# Mutating a nanobody against an Aeromonas caviae transposase

The target, an IS200/IS605 family transposase from Aeromonas caviae, or possibly one domain of it: SRHAAYALHVHLVFITKYRKPILGDLHHASFSQCAAEVCRDFGAELKECDGEADHVHMLIEYAPTVQLSVLVISLKAVTSRRLRYDFLDLRGAYSKPVLWT

The starting binder, a nanobody (VHH): QVQLVESGGGLVQAGGSLRLSCAASGRTSSILVMGWFRQAPGKEREFVAVVLTEYGDTDYAHSVKGRFTISRDNAKNTVYLQMNSLKPEDTAVYYCAVFKRGGAGGIENYWGQGTQVTVSS

Predicted complex (target, then binder):
Amino acid sequence: SRHAAYALHVHLVFITKYRKPILGDLHHASFSQCAAEVCRDFGAELKECDGEADHVHMLIEYAPTVQLSVLVISLKAVTSRRLRYDFLDLRGAYSKPVLWT
Amino acid sequence: QVQLVESGGGLVQAGGSLRLSCAASGRTSSILVMGWFRQAPGKEREFVAVVLTEYGDTDYAHSVKGRFTISRDNAKNTVYLQMNSLKPEDTAVYYCAVFKRGGAGGIENYWGQGTQVTVSS
Repeated sequence: SRHAAYALHVHLVFITKYRKPILGDLHHASFSQCAAEVCRDFGAELKECDGEADHVHMLIEYAPTVQLSVLVISLKAVTSRRLRYDFLDLRGAYSKPVLWT
Repeated sequence: QVQLVESGGGLVQAGGSLRLSCAASGRTSSILVMGWFRQAPGKEREFVAVVLTEYGDTDYAHSVKGRFTISRDNAKNTVYLQMNSLKPEDTAVYYCAVFKRGGAGGIENYWGQGTQVTVSS
């Protein structure tokens, strides 16, 4: 095998900046697709993705070789960019190019 | 498969500036993230700054935000860390890091040998 054959799991919660209740069903669907792509780039898998208007919860399976802090930063940056690019209402919610706390 | 060479560290007085460089060579295709981490004696290695290669997004540790700037020269596969307003607590060995997609899947982590930054009061 190419490495030890076990997987790690982490629950991640991304909270909108200032906890604004701005996330709707289309935003969650787009987030889920984007987050799944980022996870695949890292050799990880997005197992669950749900949330409310002010947060997203993820369950991620990843290999021990993944630097979790880098995966988390990548998820935040890429989903923020993708969602703000795709949805005008999210761009208008903040004066700076931010989405997550 | 990726070799990283850091430079630019040294001794500087508090309030001063340094610029770190890290040149990546070898099999540099499929690099997803380049960045900097640091480790002070007796502490765990901590995140400092990253740049994502696809769109150039950057992120910073809270303790350095506003003082440090990461940038990248794609033509040379080189990442830089401009460190301004340095404080004694920035004293650490600074490591360049590259995170790339492996050929068999998963992520491959590459680390430089580190460059010492010492900030005197």

The target site is mostly helical. One stretch carries Asp41 and Phe42, followed by Gly43 in a loop. Another runs from a loop at Thr65 to Gln67 into a helix bearing Val70, Ile73, Ser74, Ala77, Val78 and Arg81. Residues are numbered sequentially along each chain, not by an antibody scheme.

All structures and binding changes here are computed, not measured. Each round mutates the baseline, the best design up to that point, and is compared with it.

## Round 1: Val33→Asp

What is the verdict on Val33→Asp: a help, a hindrance, or neither?

Result: A large hindrance to predicted binding, so the baseline stays.

The binder's Val33, in CDR1, rests against the target's Val70. With aspartate, the model finds no reliable arrangement for the complex. Burying a charge against a hydrophobic side chain means shedding water with little in return, which probably explains the loss.

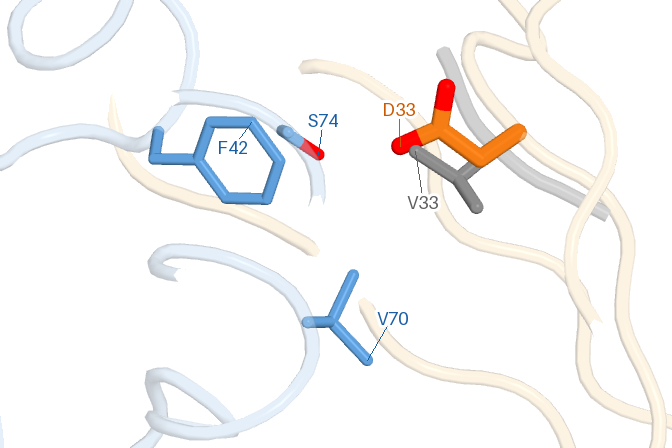
Val33→Asp laid onto the baseline's pose near Phe42, Val70 and Ser74, with the old side chain gray, the new one orange and the target's residues blue. Here and below, any dashes link polar atoms that lie close in one sampled model; some don't hold up in repeat predictions, and the text doesn't count them.

## Round 2: Lys100→Pro

Could Lys100→Pro cost the binder some of its modelled grip?

Result: No, the predicted grip tightens greatly, and Pro100 enters the baseline.

The binder's Lys100, in CDR3, has no lasting contact with the target, and proline only grazes the target's Asp41. The larger changes lie elsewhere. The binder's Leu32 and Val33 now meet the target's Phe42, and its Gly102 forms a backbone-to-backbone hydrogen bond with the target's Asp41. The binder's Leu52 and Ile107 lose their packing against the target's Ser74 and Val66, respectively. Proline restricts the backbone, so it may hold CDR3 in a shape that suits the site.

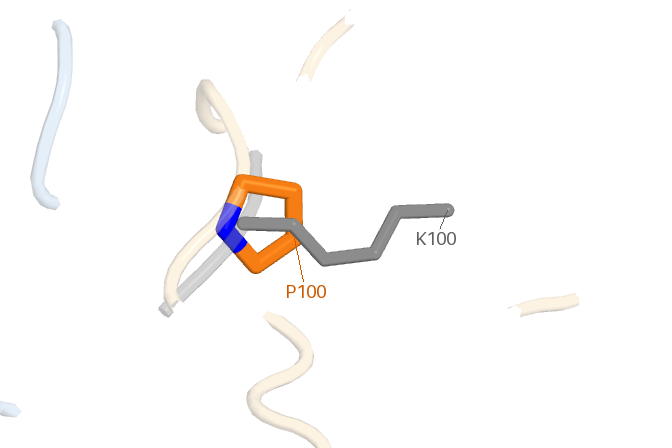
Lys100→Pro, with no target residue close enough to be drawn.

## Round 3: Asn109→Ser

In the model, does Asn109→Ser tighten or loosen the complex?

Result: It loosens the modelled complex sharply, and Asn109 is kept.

The binder's Asn109, in CDR3, hydrogen-bonds to the backbone of the target's Thr65. Serine holds no consistent contact. It can also form hydrogen bonds, but it is shorter and probably cannot reach.

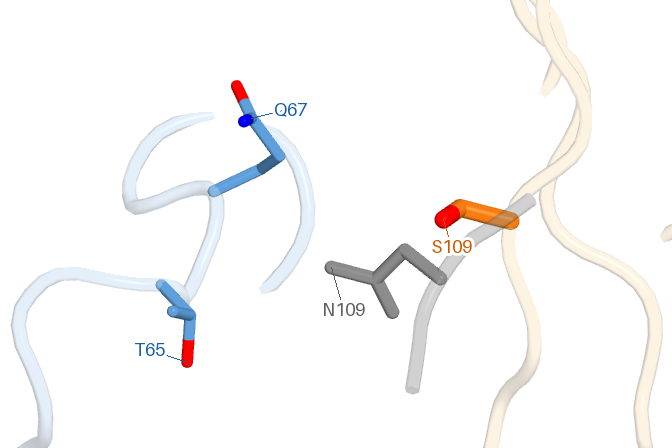
Asn109→Ser beside the target's Thr65 and Gln67.

## Round 4: Leu52→Arg

Does Leu52→Arg leave predicted binding unchanged?

Result: No, predicted binding falls a long way. The baseline stands.

The binder's Leu52, in CDR2, lightly brushes the target's Ile73, Ser74, Ala77 and Val78. With arginine, no dependable pose emerges. This helix face is largely nonpolar and probably accommodates a long, charged side chain poorly.

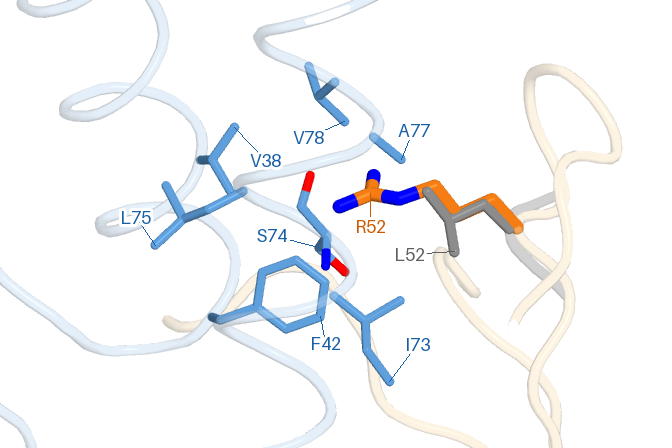
Leu52→Arg laid onto the baseline's pose, near target residues including Ile73, Ser74, Ala77 and Val78.

## Round 5: Leu52→Pro

Is Leu52→Pro likely to make the binder stickier toward the target?

Result: No, it is predicted to be far less sticky, so Leu52 remains.

The binder gives up leucine's light touch on the same helix face, and its placement becomes uncertain. Proline is uncharged, so charge cannot be the only concern here. Its short ring may cover less surface or distort the CDR2 backbone.

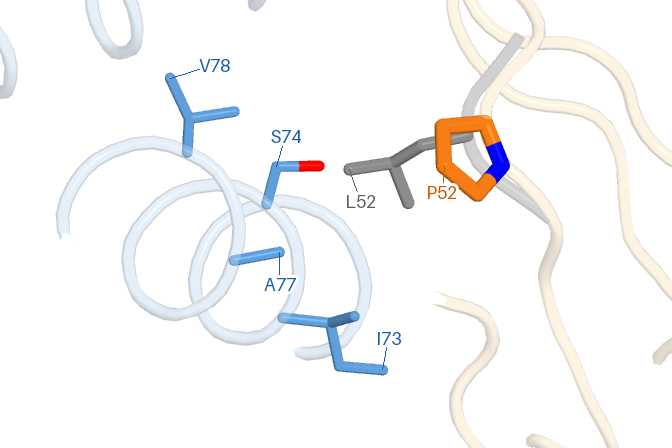
Leu52→Pro laid onto the baseline's pose by the target's Ile73, Ser74, Ala77 and Val78.

## Round 6: Leu32→His

Does Leu32→His weaken the modelled interaction?

Result: Yes, the predicted interaction is much weaker, and the mutation is dropped.

The binder's Leu32, in CDR1, lies against the target's Asp41 and Phe42. The histidine variant has no convincing pose. A flat, polar ring presumably fits beside the phenylalanine less well than leucine's branched hydrocarbon does.

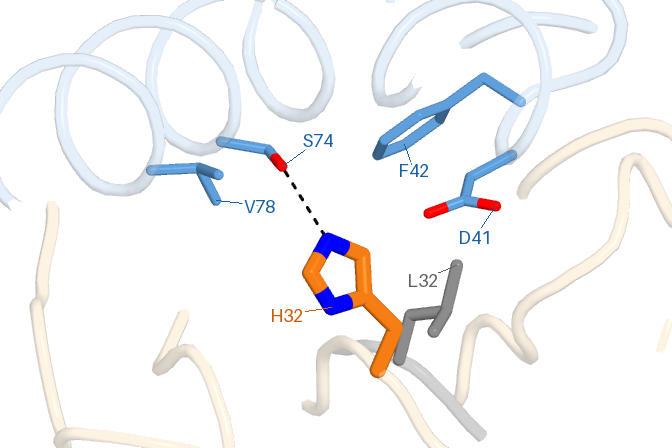
Leu32→His with the target's Asp41, Phe42, Ser74 and Val78.

## Round 7: Gly102→Arg

Is Gly102→Arg a help, a hindrance, or neither?

Result: A clear help to predicted binding. Arg102 joins Pro100 in the baseline.

The binder's Gly102, in CDR3, offers only its backbone hydrogen bond to the target's Asp41. Arginine keeps that bond and adds packing against the target's Gly43, while the binder's Ile107 loses contact with the target's Phe42. No new salt bridge appears, so the gain may come from the extra surface covered.

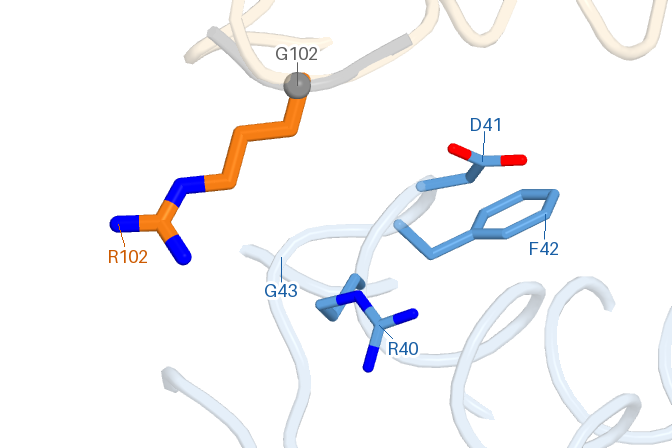
Gly102→Arg alongside the target's Arg40, Asp41, Phe42 and Gly43.

## Round 8: Pro100→Asn

Could Pro100→Asn cost the binder some of its modelled grip?

Result: Yes, the predicted grip loosens severely, and Pro100 stays.

The binder's proline only skims the target's Asp41, yet with asparagine the complex cannot be placed reliably. So faint a contact hardly explains the drop. A loss of backbone restraint in CDR3 is more plausible.

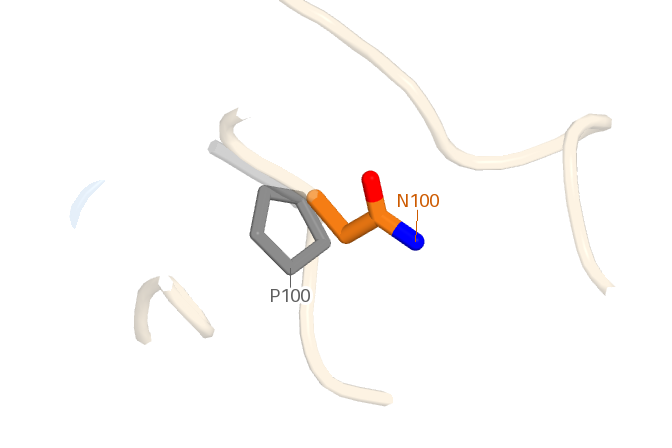
Pro100→Asn, with no target residue near enough to show.

## Round 9: Pro100→Arg

In the model, does Pro100→Arg tighten or loosen the complex?

Result: The modelled complex becomes much looser. The baseline is unchanged.

Arginine trades proline's faint touch for no stable contact. The binder's Leu32 and Val33 leave the target's Phe42, which the binder's Ile107 meets instead, and its Arg101 stops packing against the target's Asp41. This partly undoes round 2. Lysine, asparagine and arginine all trail proline, suggesting that this position works through loop shape.

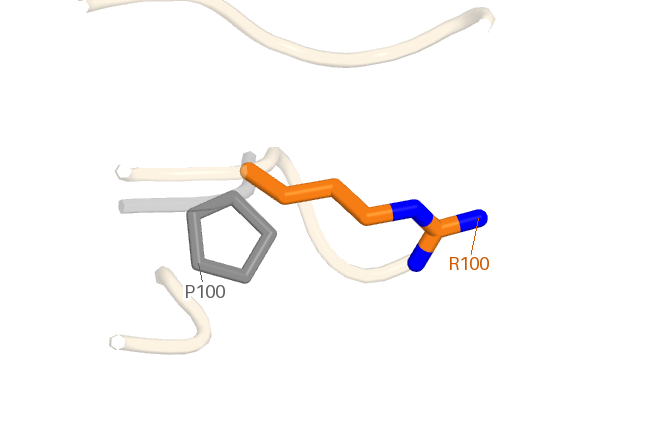
Pro100→Arg, with no target residue within drawing range.

## Round 10: Arg102→His

Does Arg102→His leave predicted binding unchanged?

Result: Yes, predicted binding is about the same, and the baseline retains Arg102.

The binder's histidine preserves the backbone hydrogen bond to the target's Asp41 and the packing against Gly43, and also meets the target's Phe42. Since histidine is usually mostly neutral, size seems to matter more here than positive charge.

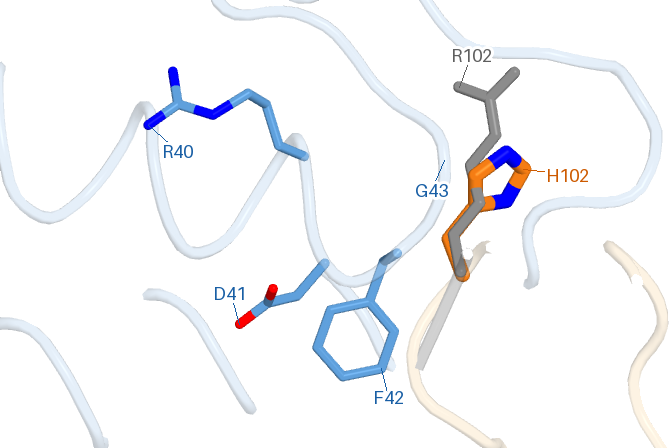
Arg102→His next to the target's Arg40, Asp41, Phe42 and Gly43.

## Round 11: Arg101→Asn

Is Arg101→Asn likely to make the binder stickier?

Result: No, it is expected to be far less sticky, so Arg101 is kept.

The binder's Arg101, in CDR3, lies against the target's Asp41 and forms a salt bridge with it. Asparagine leaves the pose unresolved, probably because it lacks both the charge and the reach for that pairing.

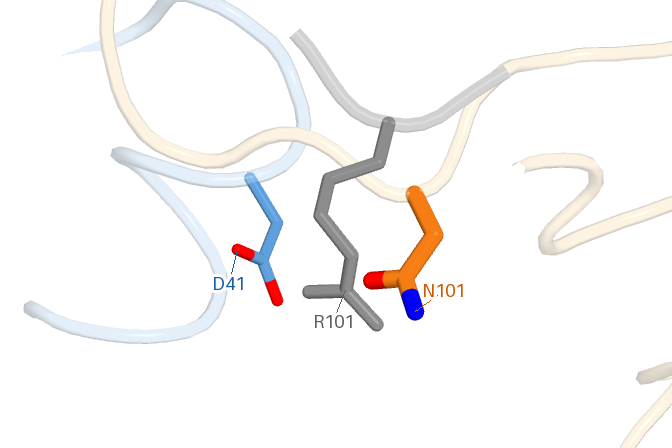
Arg101→Asn laid onto the baseline's pose near the target's Asp41.

## Round 12: Leu32→Lys

Does Leu32→Lys weaken the modelled interaction?

Result: Yes, it weakens the predicted interaction greatly. Leu32 stays.

Lysine might in principle pair with the target's Asp41, but the model settles on no trustworthy complex. As with histidine, the likely cost is losing the binder's nonpolar fit against the target's Phe42.

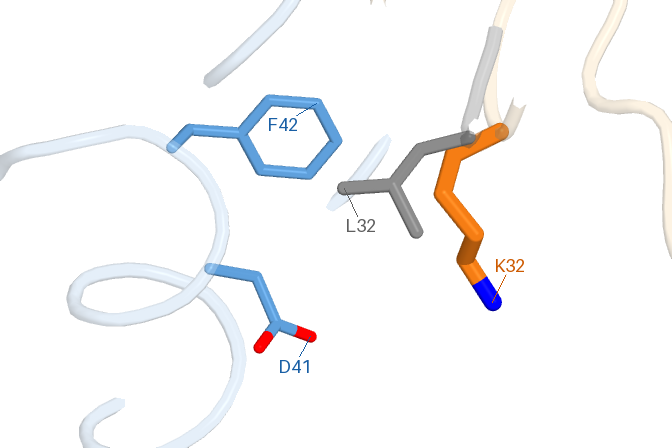
Leu32→Lys by the target's Asp41 and Phe42.

## Round 13: Leu52→Asp

What is the verdict on Leu52→Asp: a help, a hindrance, or neither?

Result: A major hindrance to predicted binding, and it is not carried forward.

In this baseline the binder's Leu52 rests on the target's Ser74. Aspartate gives no reliable pose. With both charges and proline faring badly, leucine's shape and nonpolar surface appear more important than its modest contacts suggest.

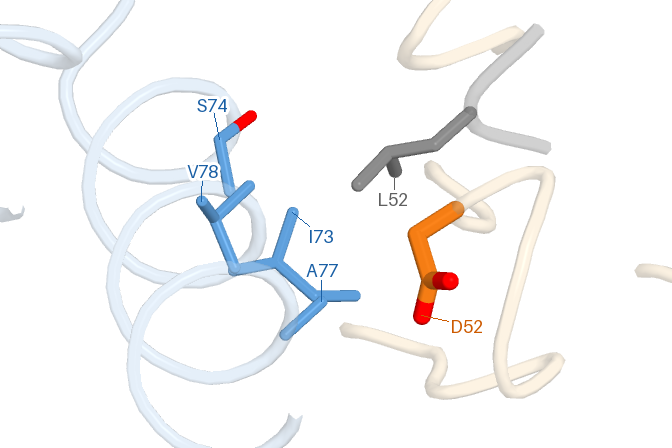
Leu52→Asp facing the target's Ile73, Ser74, Ala77 and Val78.

## Round 14: Asp59→Ser

Could Asp59→Ser cost the binder some of its modelled grip?

Result: No, the predicted grip clearly tightens. Ser59 joins Pro100 and Arg102 in the baseline.

The binder's residue 59, in CDR2, sits against the target's Ile73 both before and after, so the contacts alone do not explain the gain. A small, neutral serine may be easier than a charged aspartate to bury beside isoleucine.

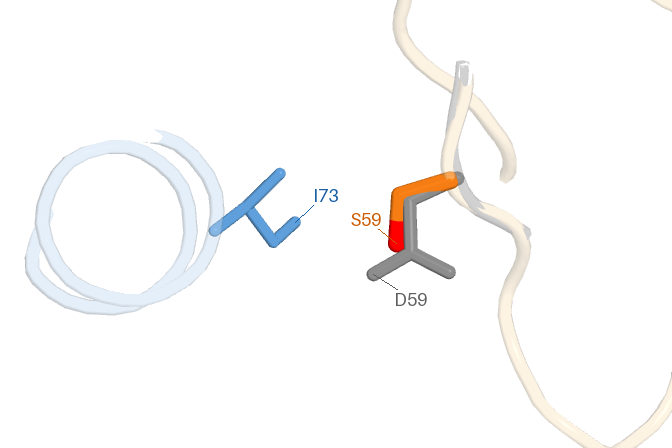
Asp59→Ser against the target's Ile73.

## Round 15: Arg101→Asn

With Ser59 in place, does Arg101→Asn tighten or loosen the modelled complex?

Result: It again loosens the modelled complex sharply, and Arg101 remains.

The binder loses its salt bridge and packing with the target's Asp41, and asparagine finds no lasting contact instead. A large drop in both backgrounds supports the view that this charge pair anchors CDR3.

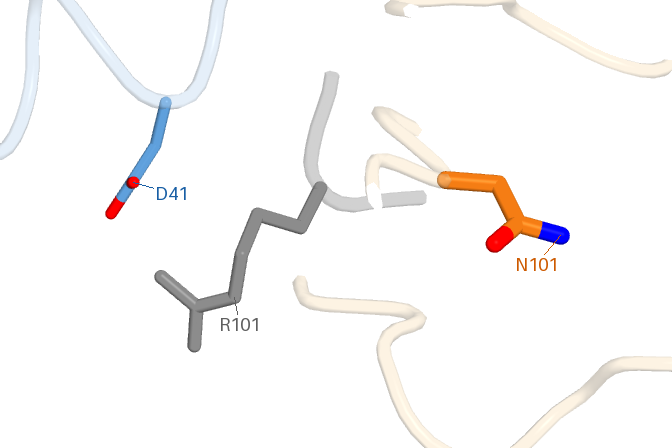
Arg101→Asn near the target's Asp41.

## Round 16: Asp57→Gln

Does Asp57→Gln leave predicted binding unchanged?

Result: No, predicted binding drops steeply. The baseline keeps Asp57.

The binder's Asp57, in CDR2, touches the target's Ala77 and forms a salt bridge with its Arg81. Neutral glutamine keeps the first contact but loses the bridge, and the binder's Arg102 also stops packing against the target's Asp41 and Phe42. Unlike Asp59, this aspartate has a charged partner, which probably explains why replacing it is costly.

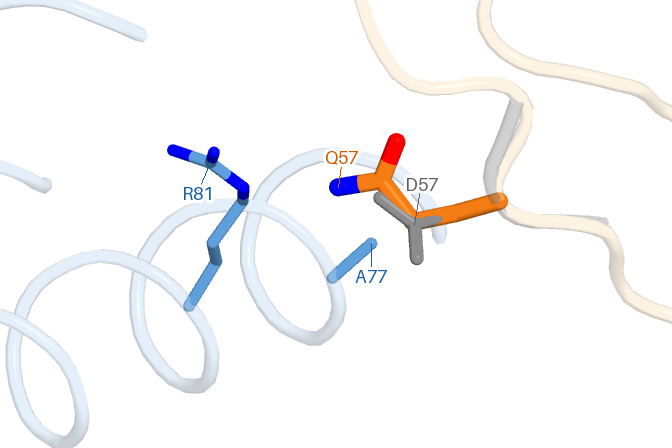
Asp57→Gln with the target's Ala77 and Arg81.

## Round 17: Arg102→Thr

Is Arg102→Thr likely to make the binder stickier?

Result: No, it is predicted to be clearly less sticky, so Arg102 stays.

The binder's Arg102 now lies along the target's Asp41, Phe42 and Gly43, with its backbone bond to Asp41 intact. Threonine holds none of these contacts. The binder's Leu32 also leaves the target's Asp41 and Phe42, and its Val33 leaves Phe42, which the binder's Ile107 touches instead. A short, branched side chain may cover this edge less well than arginine or histidine, or may shift the loop.

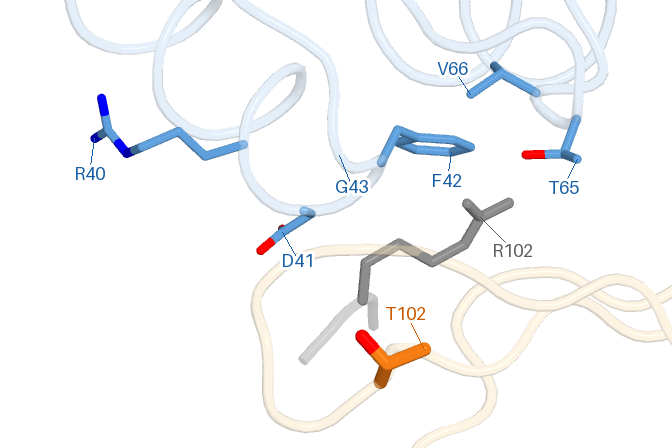
Arg102→Thr with the target's Arg40, Asp41, Phe42, Gly43, Thr65 and Val66.

## The resulting design

The overall best design carries Asp59→Ser/Lys100→Pro/Gly102→Arg. It is predicted to bind far better than the start, and its interface is modelled with confidence.

Its sequence: QVQLVESGGGLVQAGGSLRLSCAASGRTSSILVMGWFRQAPGKEREFVAVVLTEYGDTSYAHSVKGRFTISRDNAKNTVYLQMNSLKPEDTAVYYCAVFPRRGAGGIENYWGQGTQVTVSS

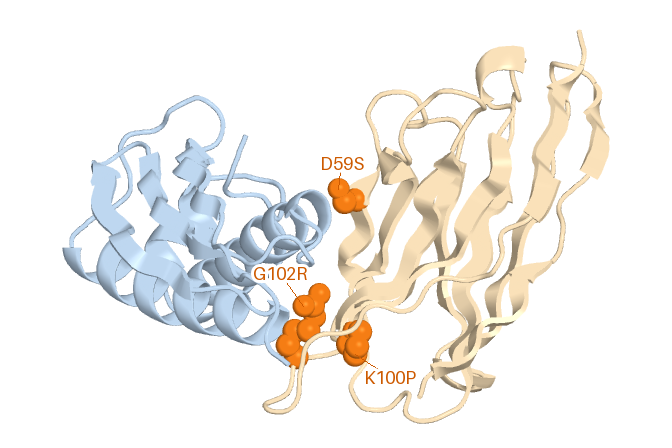
The whole final complex, with the target pale blue, the binder pale orange and the side chains that differ from the start as orange spheres.

## What this target wants from a binder

The predictions favor two salt bridges flanking a nonpolar center: the binder's Arg101 to the target's Asp41, and the binder's Asp57 to the target's Arg81. Neutral amides substitute poorly at both.

Between them, the predictions favor hydrophobic binder residues at 32 and 33, around the target's Phe42 and Val70, and leucine at 52, facing the helix. Neutral serine is preferred to aspartate at binder position 59, beside the target's Ile73. The binder's Phe37, Phe47, Val50 and Phe99 also cover the surface around the target's Gln67, Val70 and Ile73, and its Tyr55 meets the target's Arg81, though none of these is mutated here.

In the binder's CDR3, the predictions favor proline at 100, apparently for loop shape, and a sizeable arginine or histidine at 102, with its backbone bonded to the target's Asp41. Asparagine at 109 reaches the backbone of the target's Thr65. They disfavor charges against the nonpolar surface, histidine at 32, proline at 52, and shorter side chains such as threonine at 102 or serine at 109.